Target, a DUF3788 family protein from Blautia (possibly one domain of it): MQVYFITLVVIGRKEMREAELLIPLCSDYVQTVFKNTKVGNGQKWLMIEGRDREILQDVFSLLQLRIGK
Starting nanobody (VHH), 121 residues: EVQLVESGGGLVQPGGSLRLSCAASGRTFGILKMGWFRQAPGKGRELVASINIDTGSTYYPDSVEGRFTISRDNAKRMVYLQMNSLRAEDTAVYYCAALRQDRYYRTDLYWGQGTQVTVSS

Co-folded model of the target and the binder:
Amino acid sequence: MQVYFITLVVIGRKEMREAELLIPLCSDYVQTVFKNTKVGNGQKWLMIEGRDREILQDVFSLLQLRIGK
Amino acid sequence: EVQLVESGGGLVQPGGSLRLSCAASGRTFGILKMGWFRQAPGKGRELVASINIDTGSTYYPDSVEGRFTISRDNAKRMVYLQMNSLRAEDTAVYYCAALRQDRYYRTDLYWGQGTQVTVSS
Repeated sequence: MQVYFITLVVIGRKEMREAELLIPLCSDYVQTVFKNTKVGNGQKWLMIEGRDREILQDVFSLLQLRIGK
Repeated sequence: EVQLVESGGGLVQPGGSLRLSCAASGRTFGILKMGWFRQAPGKGRELVASINIDTGSTYYPDSVEGRFTISRDNAKRMVYLQMNSLRAEDTAVYYCAALRQDRYYRTDLYWGQGTQVTVSS
């Protein structure tokens, strides 16, 4: 039995350009979530399942966008 | 703290080939992925190839799949882009990029200075 958790990562208008550069370096799963998530009010609300270490690394990378400025 | 240097760009005829190289130096442990992006005049940067440094897994967008191949030599800290069947639309500055994560899980994206590839008759 595997246990997953879901992380909500919000990519705002300010981070969108940087996210578009980072996402292609992420796992195929995270790239797919990004592509399939619609922009709402200038933002993407990414629902990412924390399935494995690579996906968690991707989540941390995306969360760091605002801090990296 | 990570330095990336591209080489191998130049002028080539349509249908020709070029091989780009990227040398990484500095704090290279913790690099998770590397890739090649390109930027044509008046356009944004777009990925053309990426590789997971640990697994060797690669990714290519449709525009270059089957024509471009990314590879690595971890011992030499090198990543390569073999570009075949080049077209005028491939003309751009090509940048090497590295995604590094430190021991505190901070993630940084590093860029090289770029190397010009021109495909023209």

The target site is mostly helical. Its helices contribute Leu21, Leu22, Pro24, Leu25, Asp28, Gln31, Glu54, Leu56, Gln57, Asp58, Phe60, Ser61 and Gln64, and loops add Cys26 and Ser27. The surface therefore combines a greasy, leucine-rich patch with acidic residues and a polar stretch around Gln57, Ser61 and Gln64. Residues are numbered sequentially along each chain, not by an antibody scheme.

In the starting design, the CDR1 residue Lys33 forms salt bridges with target Glu54 and Asp58, and its side chain hydrogen-bonds to the backbone of target Leu25. Leu32, also in CDR1, lies against target Gln57. From CDR3, Leu99 contacts target Leu22, Tyr105 contacts Phe60 and Thr107 contacts Ser61. Framework residues Phe37, Leu47 and Trp111 cover target Leu21, Pro24 and Leu25. The structures here are computed, and so are the binding outcomes, which derive from scoring the modelled interfaces; nothing is measured. Each mutant is compared with the working design, the best found up to that point.

Following D54A, a substitution in CDR2, the complex with the target is predicted to be more stable. Neither Asp54 nor Ala54 makes a lasting contact with the target, so the direct contacts do not explain the gain. Elsewhere, binder Gln101 acquires a hydrogen bond to target Ser61. Removing a negative charge may also help a binder that faces an acidic site, though this is only an inference. D54A enters the working design.

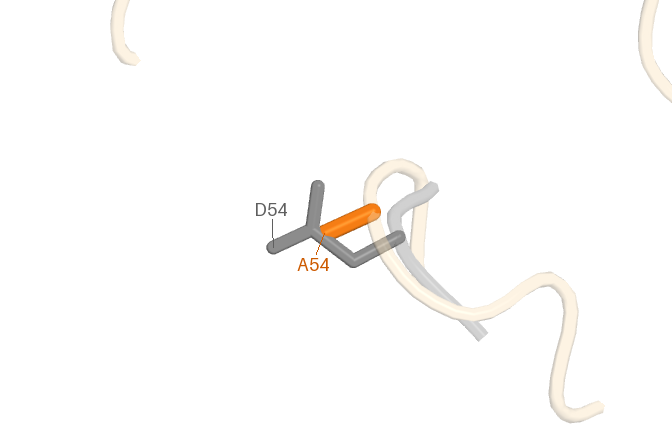
Close-up of D54A, with the old side chain in gray and the new one in orange; no target residue, which would be blue, is close enough to be drawn. Dashes in these pictures mark polar contacts in a single prediction; the text follows the consensus of the predictions, so the two can differ.

When Y59S + L99D is introduced into the working design, predicted binding to the target declines. In CDR2, Tyr59 rests against target Gln31, whereas Ser59 only grazes Asp28. In CDR3, Leu99 covers target Leu22 and Leu25, and Asp99 keeps only Leu22. The Thr107 side chain gains a hydrogen bond to the backbone of Ser61, while Gln101 loses its bond to that residue. A charged side chain probably suits the leucine patch poorly, but the two substitutions are not separated here. The working design is unchanged.

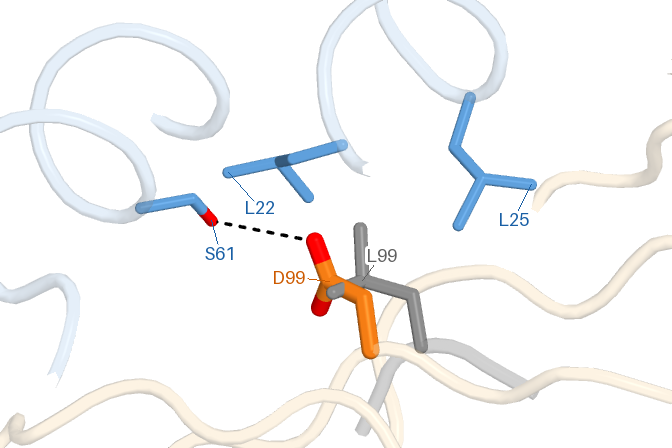
Close-up of L99D beside target residues Leu22, Leu25 and Ser61.

Predicted binding affinity following Q101T, in CDR3, turns out lower. Gln101 hydrogen-bonds to target Ser61 in the working design; Thr101 makes no lasting contact with the target. Threonine is also polar, but it is shorter, which may be why the interaction is lost. Gln101 stays.

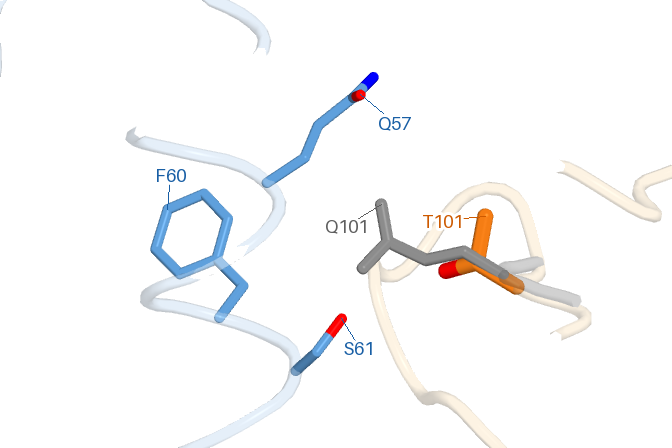
Close-up of Q101T near target residues Gln57, Phe60 and Ser61.

Following L32Y, in CDR1, the complex with the target is predicted to be more stable. Both the old leucine and the new tyrosine sit against target Gln57, so the contact partner does not change. The larger aromatic ring may simply cover more of it. Nearby, binder Gln101 switches its hydrogen bond from Ser61 to Gln57. L32Y joins D54A in the working design.

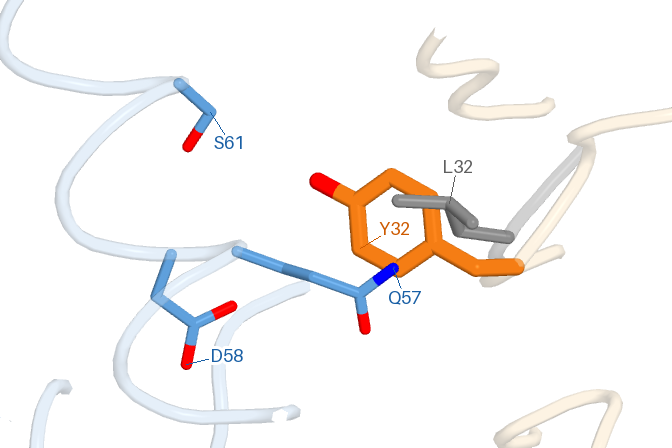
Close-up of L32Y with target residues Gln57, Asp58 and Ser61.

When L109T is introduced into the working design, predicted binding to the target declines. Leu109, in CDR3, makes only a light contact with target Leu25, and Thr109 makes none that lasts. Tyr105 picks up contact with target Leu56, which evidently does not compensate. A smaller, more polar side chain is likely a weaker match for a leucine. Leu109 is retained.

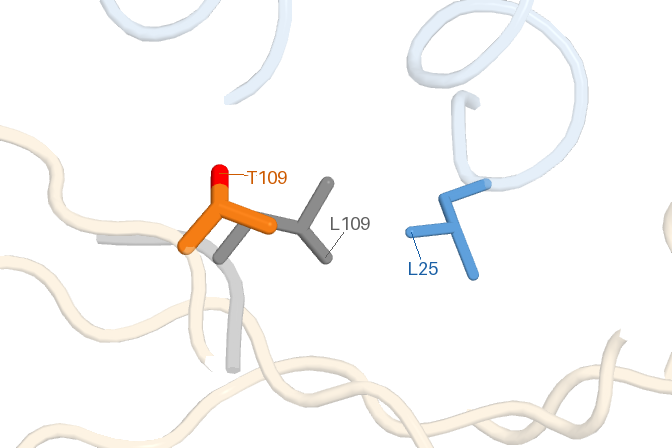
Close-up of L109T and target residue Leu25.

Predicted binding affinity following Q101L turns out much lower. In the working design, the Gln101 side chain now lies along target Gln57 and hydrogen-bonds to both its side chain and its backbone. Leu101 keeps none of these contacts. Leucine is similar in size to glutamine but cannot hydrogen-bond through its side chain, so the lost polarity is the likely cause. The working design keeps Gln101.

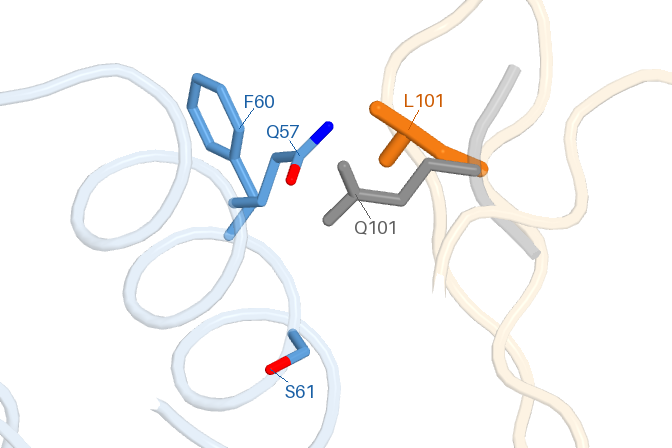
Close-up of Q101L among target residues Gln57, Phe60 and Ser61.

Following L109M, the complex with the target is predicted to be more stable. Met109 lightly touches both Leu21 and Leu25 of the target, where Leu109 reaches only Leu25. Tyr105 again gains contact with target Leu56, but the same gain accompanies the weaker L109T mutant, so it is an unlikely explanation. More plausibly, the longer nonpolar side chain suits this greasy patch. L109M is carried forward.

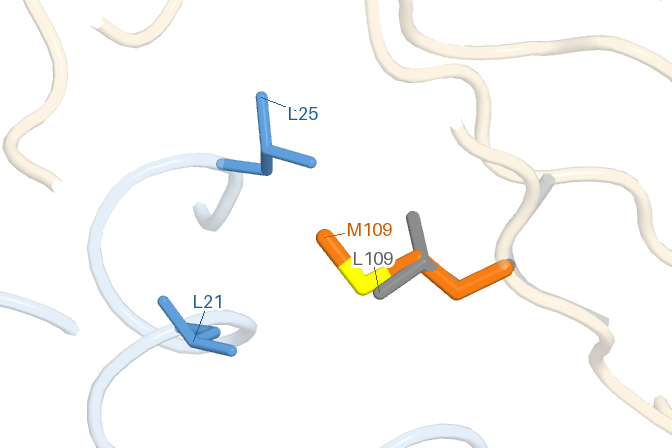
Close-up of L109M beside target residues Leu21 and Leu25.

When R100E + Y105G is introduced into the working design, predicted binding to the target declines. Both positions are in CDR3. Residue 100 has no lasting contact with the target as either arginine or glutamate. Tyr105 spans target Leu56, Gln57 and Phe60, while Gly105 is left with a faint touch on Phe60. Losing the aromatic side chain is the more visible change, but the charge reversal at position 100 could also contribute. Neither substitution is kept.

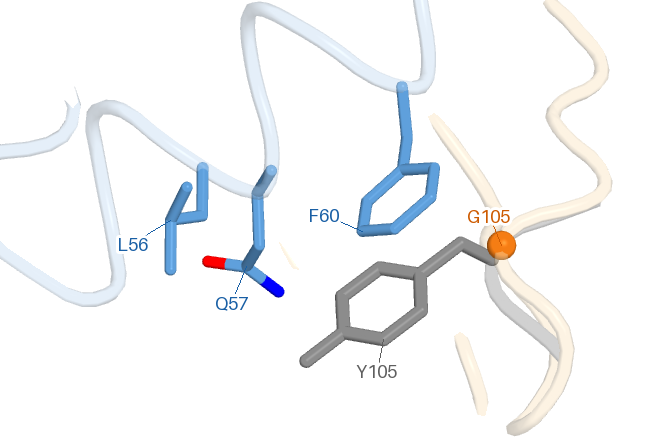
Close-up of Y105G with target residues Leu56, Gln57 and Phe60.

Predicted binding affinity following T107D turns out much lower. Thr107, in CDR3, sits against target Ser61, and its backbone hydrogen-bonds to Gln64. With Asp107, the model does not settle on a reliable placement of the binder, so no new contacts can be read with confidence. The added negative charge may be what this position tolerates badly. Thr107 remains.

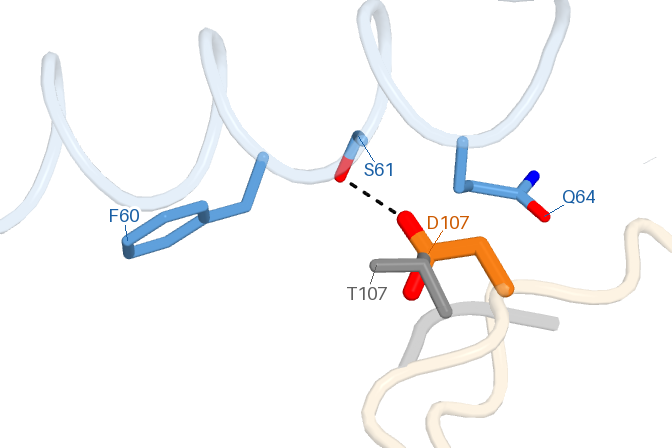
Close-up of T107D near target residues Phe60, Ser61 and Gln64.

Following F29S + Y59L, the complex with the target is predicted to be more stable. Position 29, in CDR1, has no lasting target contact before or after the change. In CDR2, Tyr59 only brushes target Asp28 and Gln31, whereas Leu59 settles firmly against Asp28. That closer contact may account for the gain, but the pair is tested only together, so a contribution from F29S cannot be excluded. Both substitutions enter the working design.

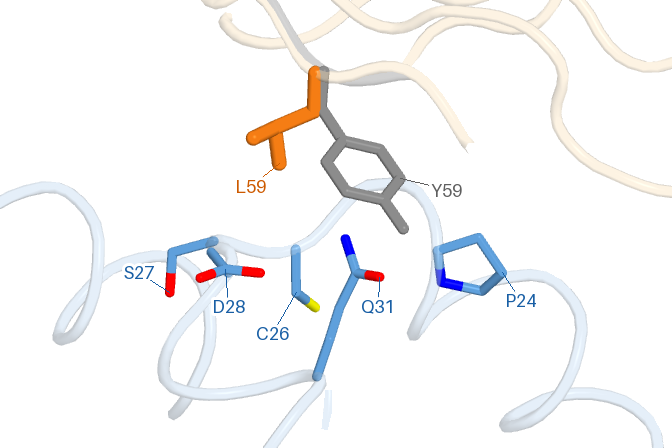
Close-up of Y59L with target residues Pro24, Cys26, Ser27, Asp28 and Gln31.

When T107I is introduced into the working design, predicted binding to the target declines. Ile107 touches more of the target than Thr107 does, reaching Gln57 and Phe60 as well as Ser61, and the backbone hydrogen bond to Gln64 survives. Met109 also presses closer to Leu25. However, Gln101 loses both its packing against Gln57 and its hydrogen bond to that residue's backbone. The bulkier isoleucine may gain its contacts at the expense of Gln101. Thr107 stays in place.

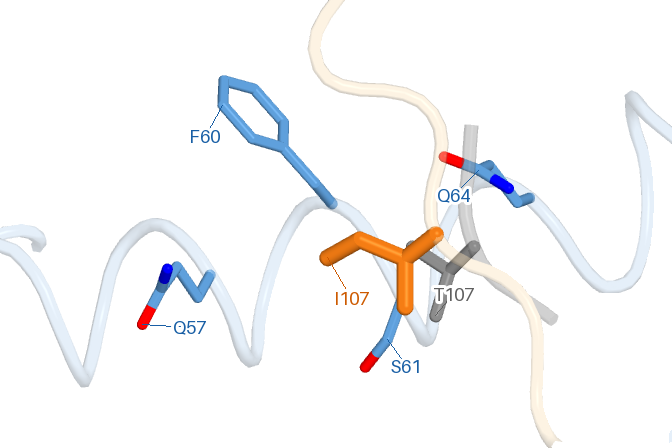
Close-up of T107I among target residues Gln57, Phe60, Ser61 and Gln64.

Predicted binding affinity following K33R turns out about unchanged. Like Lys33, Arg33 forms a salt bridge with target Glu54 and a side-chain hydrogen bond to the backbone of Leu25, and it adds some packing against Leu25. The shared positive charge plausibly explains the similar result. The working design keeps lysine.

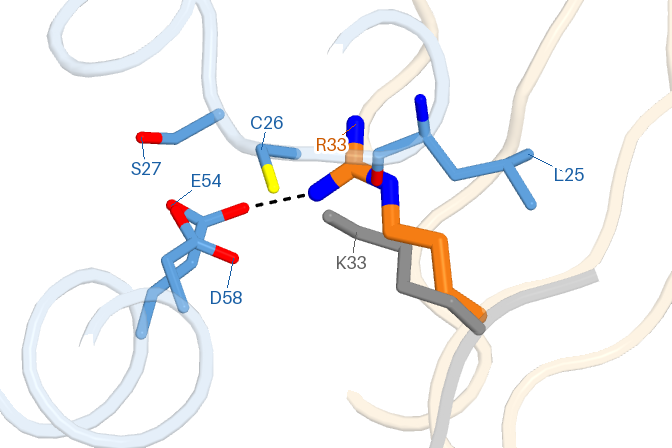
Close-up of K33R with target residues Leu25, Cys26, Ser27, Glu54 and Asp58.

Following R106Y, in CDR3, the complex with the target is predicted to be about equally stable. Arg106 and Tyr106 each make only marginal contact with target Gln64. A side chain so little involved in the interface can probably change character at small cost. Arg106 is retained.

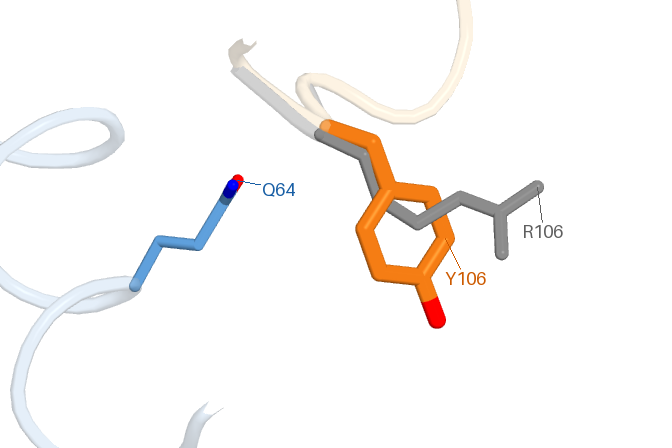
Close-up of R106Y and target residue Gln64.

When T107N + M109W is introduced into the working design, predicted binding to the target declines sharply. Yet the new side chains make many contacts. Asn107 hydrogen-bonds to Ser61 and to the backbone of Gln57, and it leans on Phe60 and Ser61. Trp109 hydrogen-bonds to Glu18 and spreads over Glu18, Leu22, Gln64, Leu65 and Lys69. Tyr32 and Lys33 gain contacts too. Against this, Met109's contact with Leu21, the Thr107 backbone bond to Gln64 and both Gln101 contacts with Gln57 disappear. The large tryptophan may force this rearrangement, but the pair does not show which substitution is responsible. The working design is unchanged.

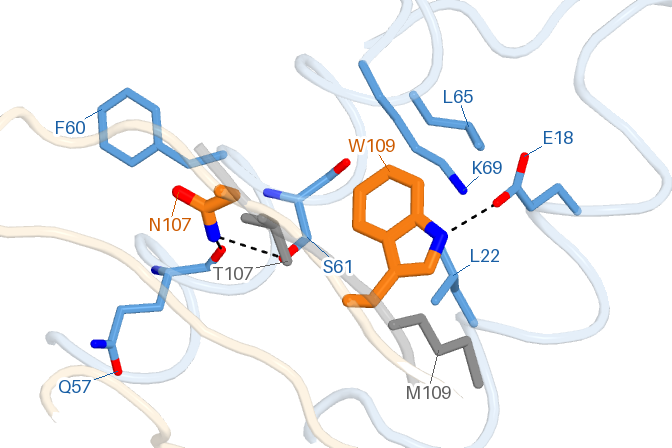
Close-up of T107N + M109W with target residues Glu18, Leu22, Gln57, Phe60, Ser61, Leu65 and Lys69.

Predicted binding affinity following Q101R turns out much lower. Arg101 still lies against target Gln57 and gains a hydrogen bond to Ser61, but it gives up the bond that Gln101 makes to the Gln57 backbone. The larger, charged side chain may fit this polar spot poorly, although the modest change in contacts does not fully explain so large a loss. Gln101 stays.

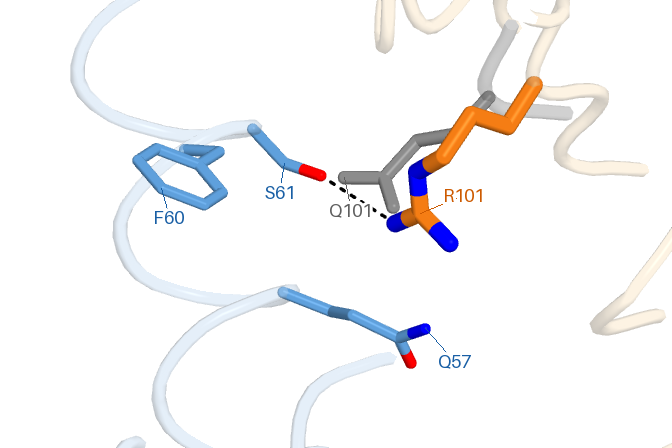
Close-up of Q101R near target residues Gln57, Phe60 and Ser61.

Following K33Y, the complex with the target is predicted to be much less stable. Tyr33 contacts Leu25, Cys26 and Asp58 and hydrogen-bonds to Asp58, but the salt bridge with Glu54 and the bond to the Leu25 backbone are gone. Ser50, Tyr32 and Met109 gain contacts, while Gln101 no longer packs against Gln57 and Thr107 loses its backbone bond to Gln64. Tyrosine cannot replace lysine's positive charge beside acidic residues, which is the likeliest reason. Lys33 is kept.

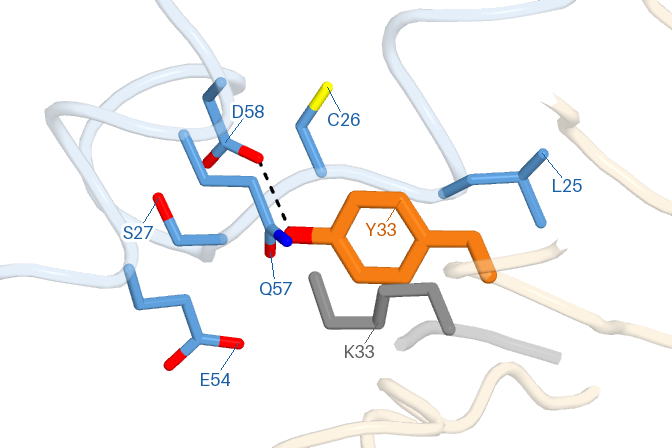
Close-up of K33Y with target residues Leu25, Cys26, Ser27, Glu54, Gln57 and Asp58.

When Y32G is introduced into the working design, predicted binding to the target declines sharply. Tyr32 covers target Gln57, and Gly32, with no side chain, makes no lasting contact. Lys33 gains packing on Glu54, Thr107 a hydrogen bond to Ser61 and Met109 contact with Leu25, yet these do not make up for the missing aromatic ring. Tyr32 is retained.

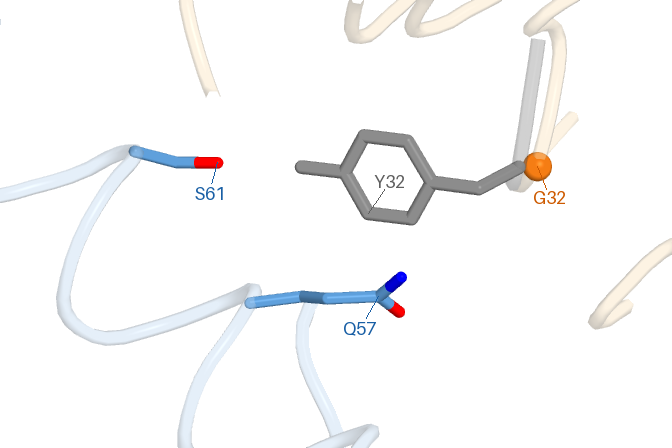
Close-up of Y32G beside target residues Gln57 and Ser61.

The best design overall is therefore the working design carrying F29S, L32Y, D54A, Y59L and L109M, and it is predicted to bind far better than the starting nanobody. Whether it binds in reality is unknown.

Final design: EVQLVESGGGLVQPGGSLRLSCAASGRTSGIYKMGWFRQAPGKGRELVASINIATGSTLYPDSVEGRFTISRDNAKRMVYLQMNSLRAEDTAVYYCAALRQDRYYRTDMYWGQGTQVTVSS

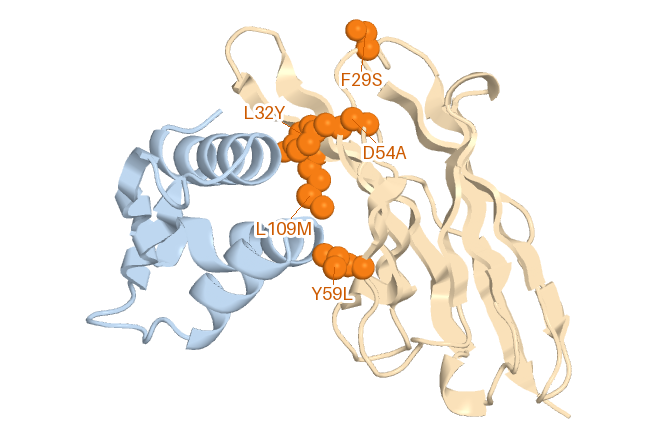
The whole final complex, with the target in pale blue, the binder in pale orange and the side chains that differ from the start as orange spheres.

Taken together, the predictions favor a binder that meets each part of this site with matching chemistry. Position 33 needs a positive charge for target Glu54: lysine and arginine perform alike, and tyrosine does not substitute. Position 32 favors a tyrosine over target Gln57, with leucine weaker and glycine far worse. Position 101 favors glutamine, whose side chain bonds to the Gln57 backbone; threonine, leucine and arginine all lose ground.

Position 107 favors the small, neutral threonine. Aspartate and isoleucine are both unfavorable there, and asparagine fares badly alongside M109W. Position 109, facing target Leu21 and Leu25, favors a slim nonpolar side chain, with methionine ahead of leucine and leucine ahead of threonine; tryptophan is doubtful, having been tried only with T107N. An aromatic at position 105 against Phe60, and leucines at 99 against Leu22 and Leu25 and at 59 against Asp28, also look useful, but each rests on paired substitutions. Phe37, Leu47 and Trp111 cover the leucine patch and are untested.

What to avoid is a negative charge at position 107, probably one at position 99, and any bulky newcomer that costs Gln101 its hold on Gln57. A higher number of contacts is not a reliable guide, since several mutants gain contacts and are still predicted to bind less well.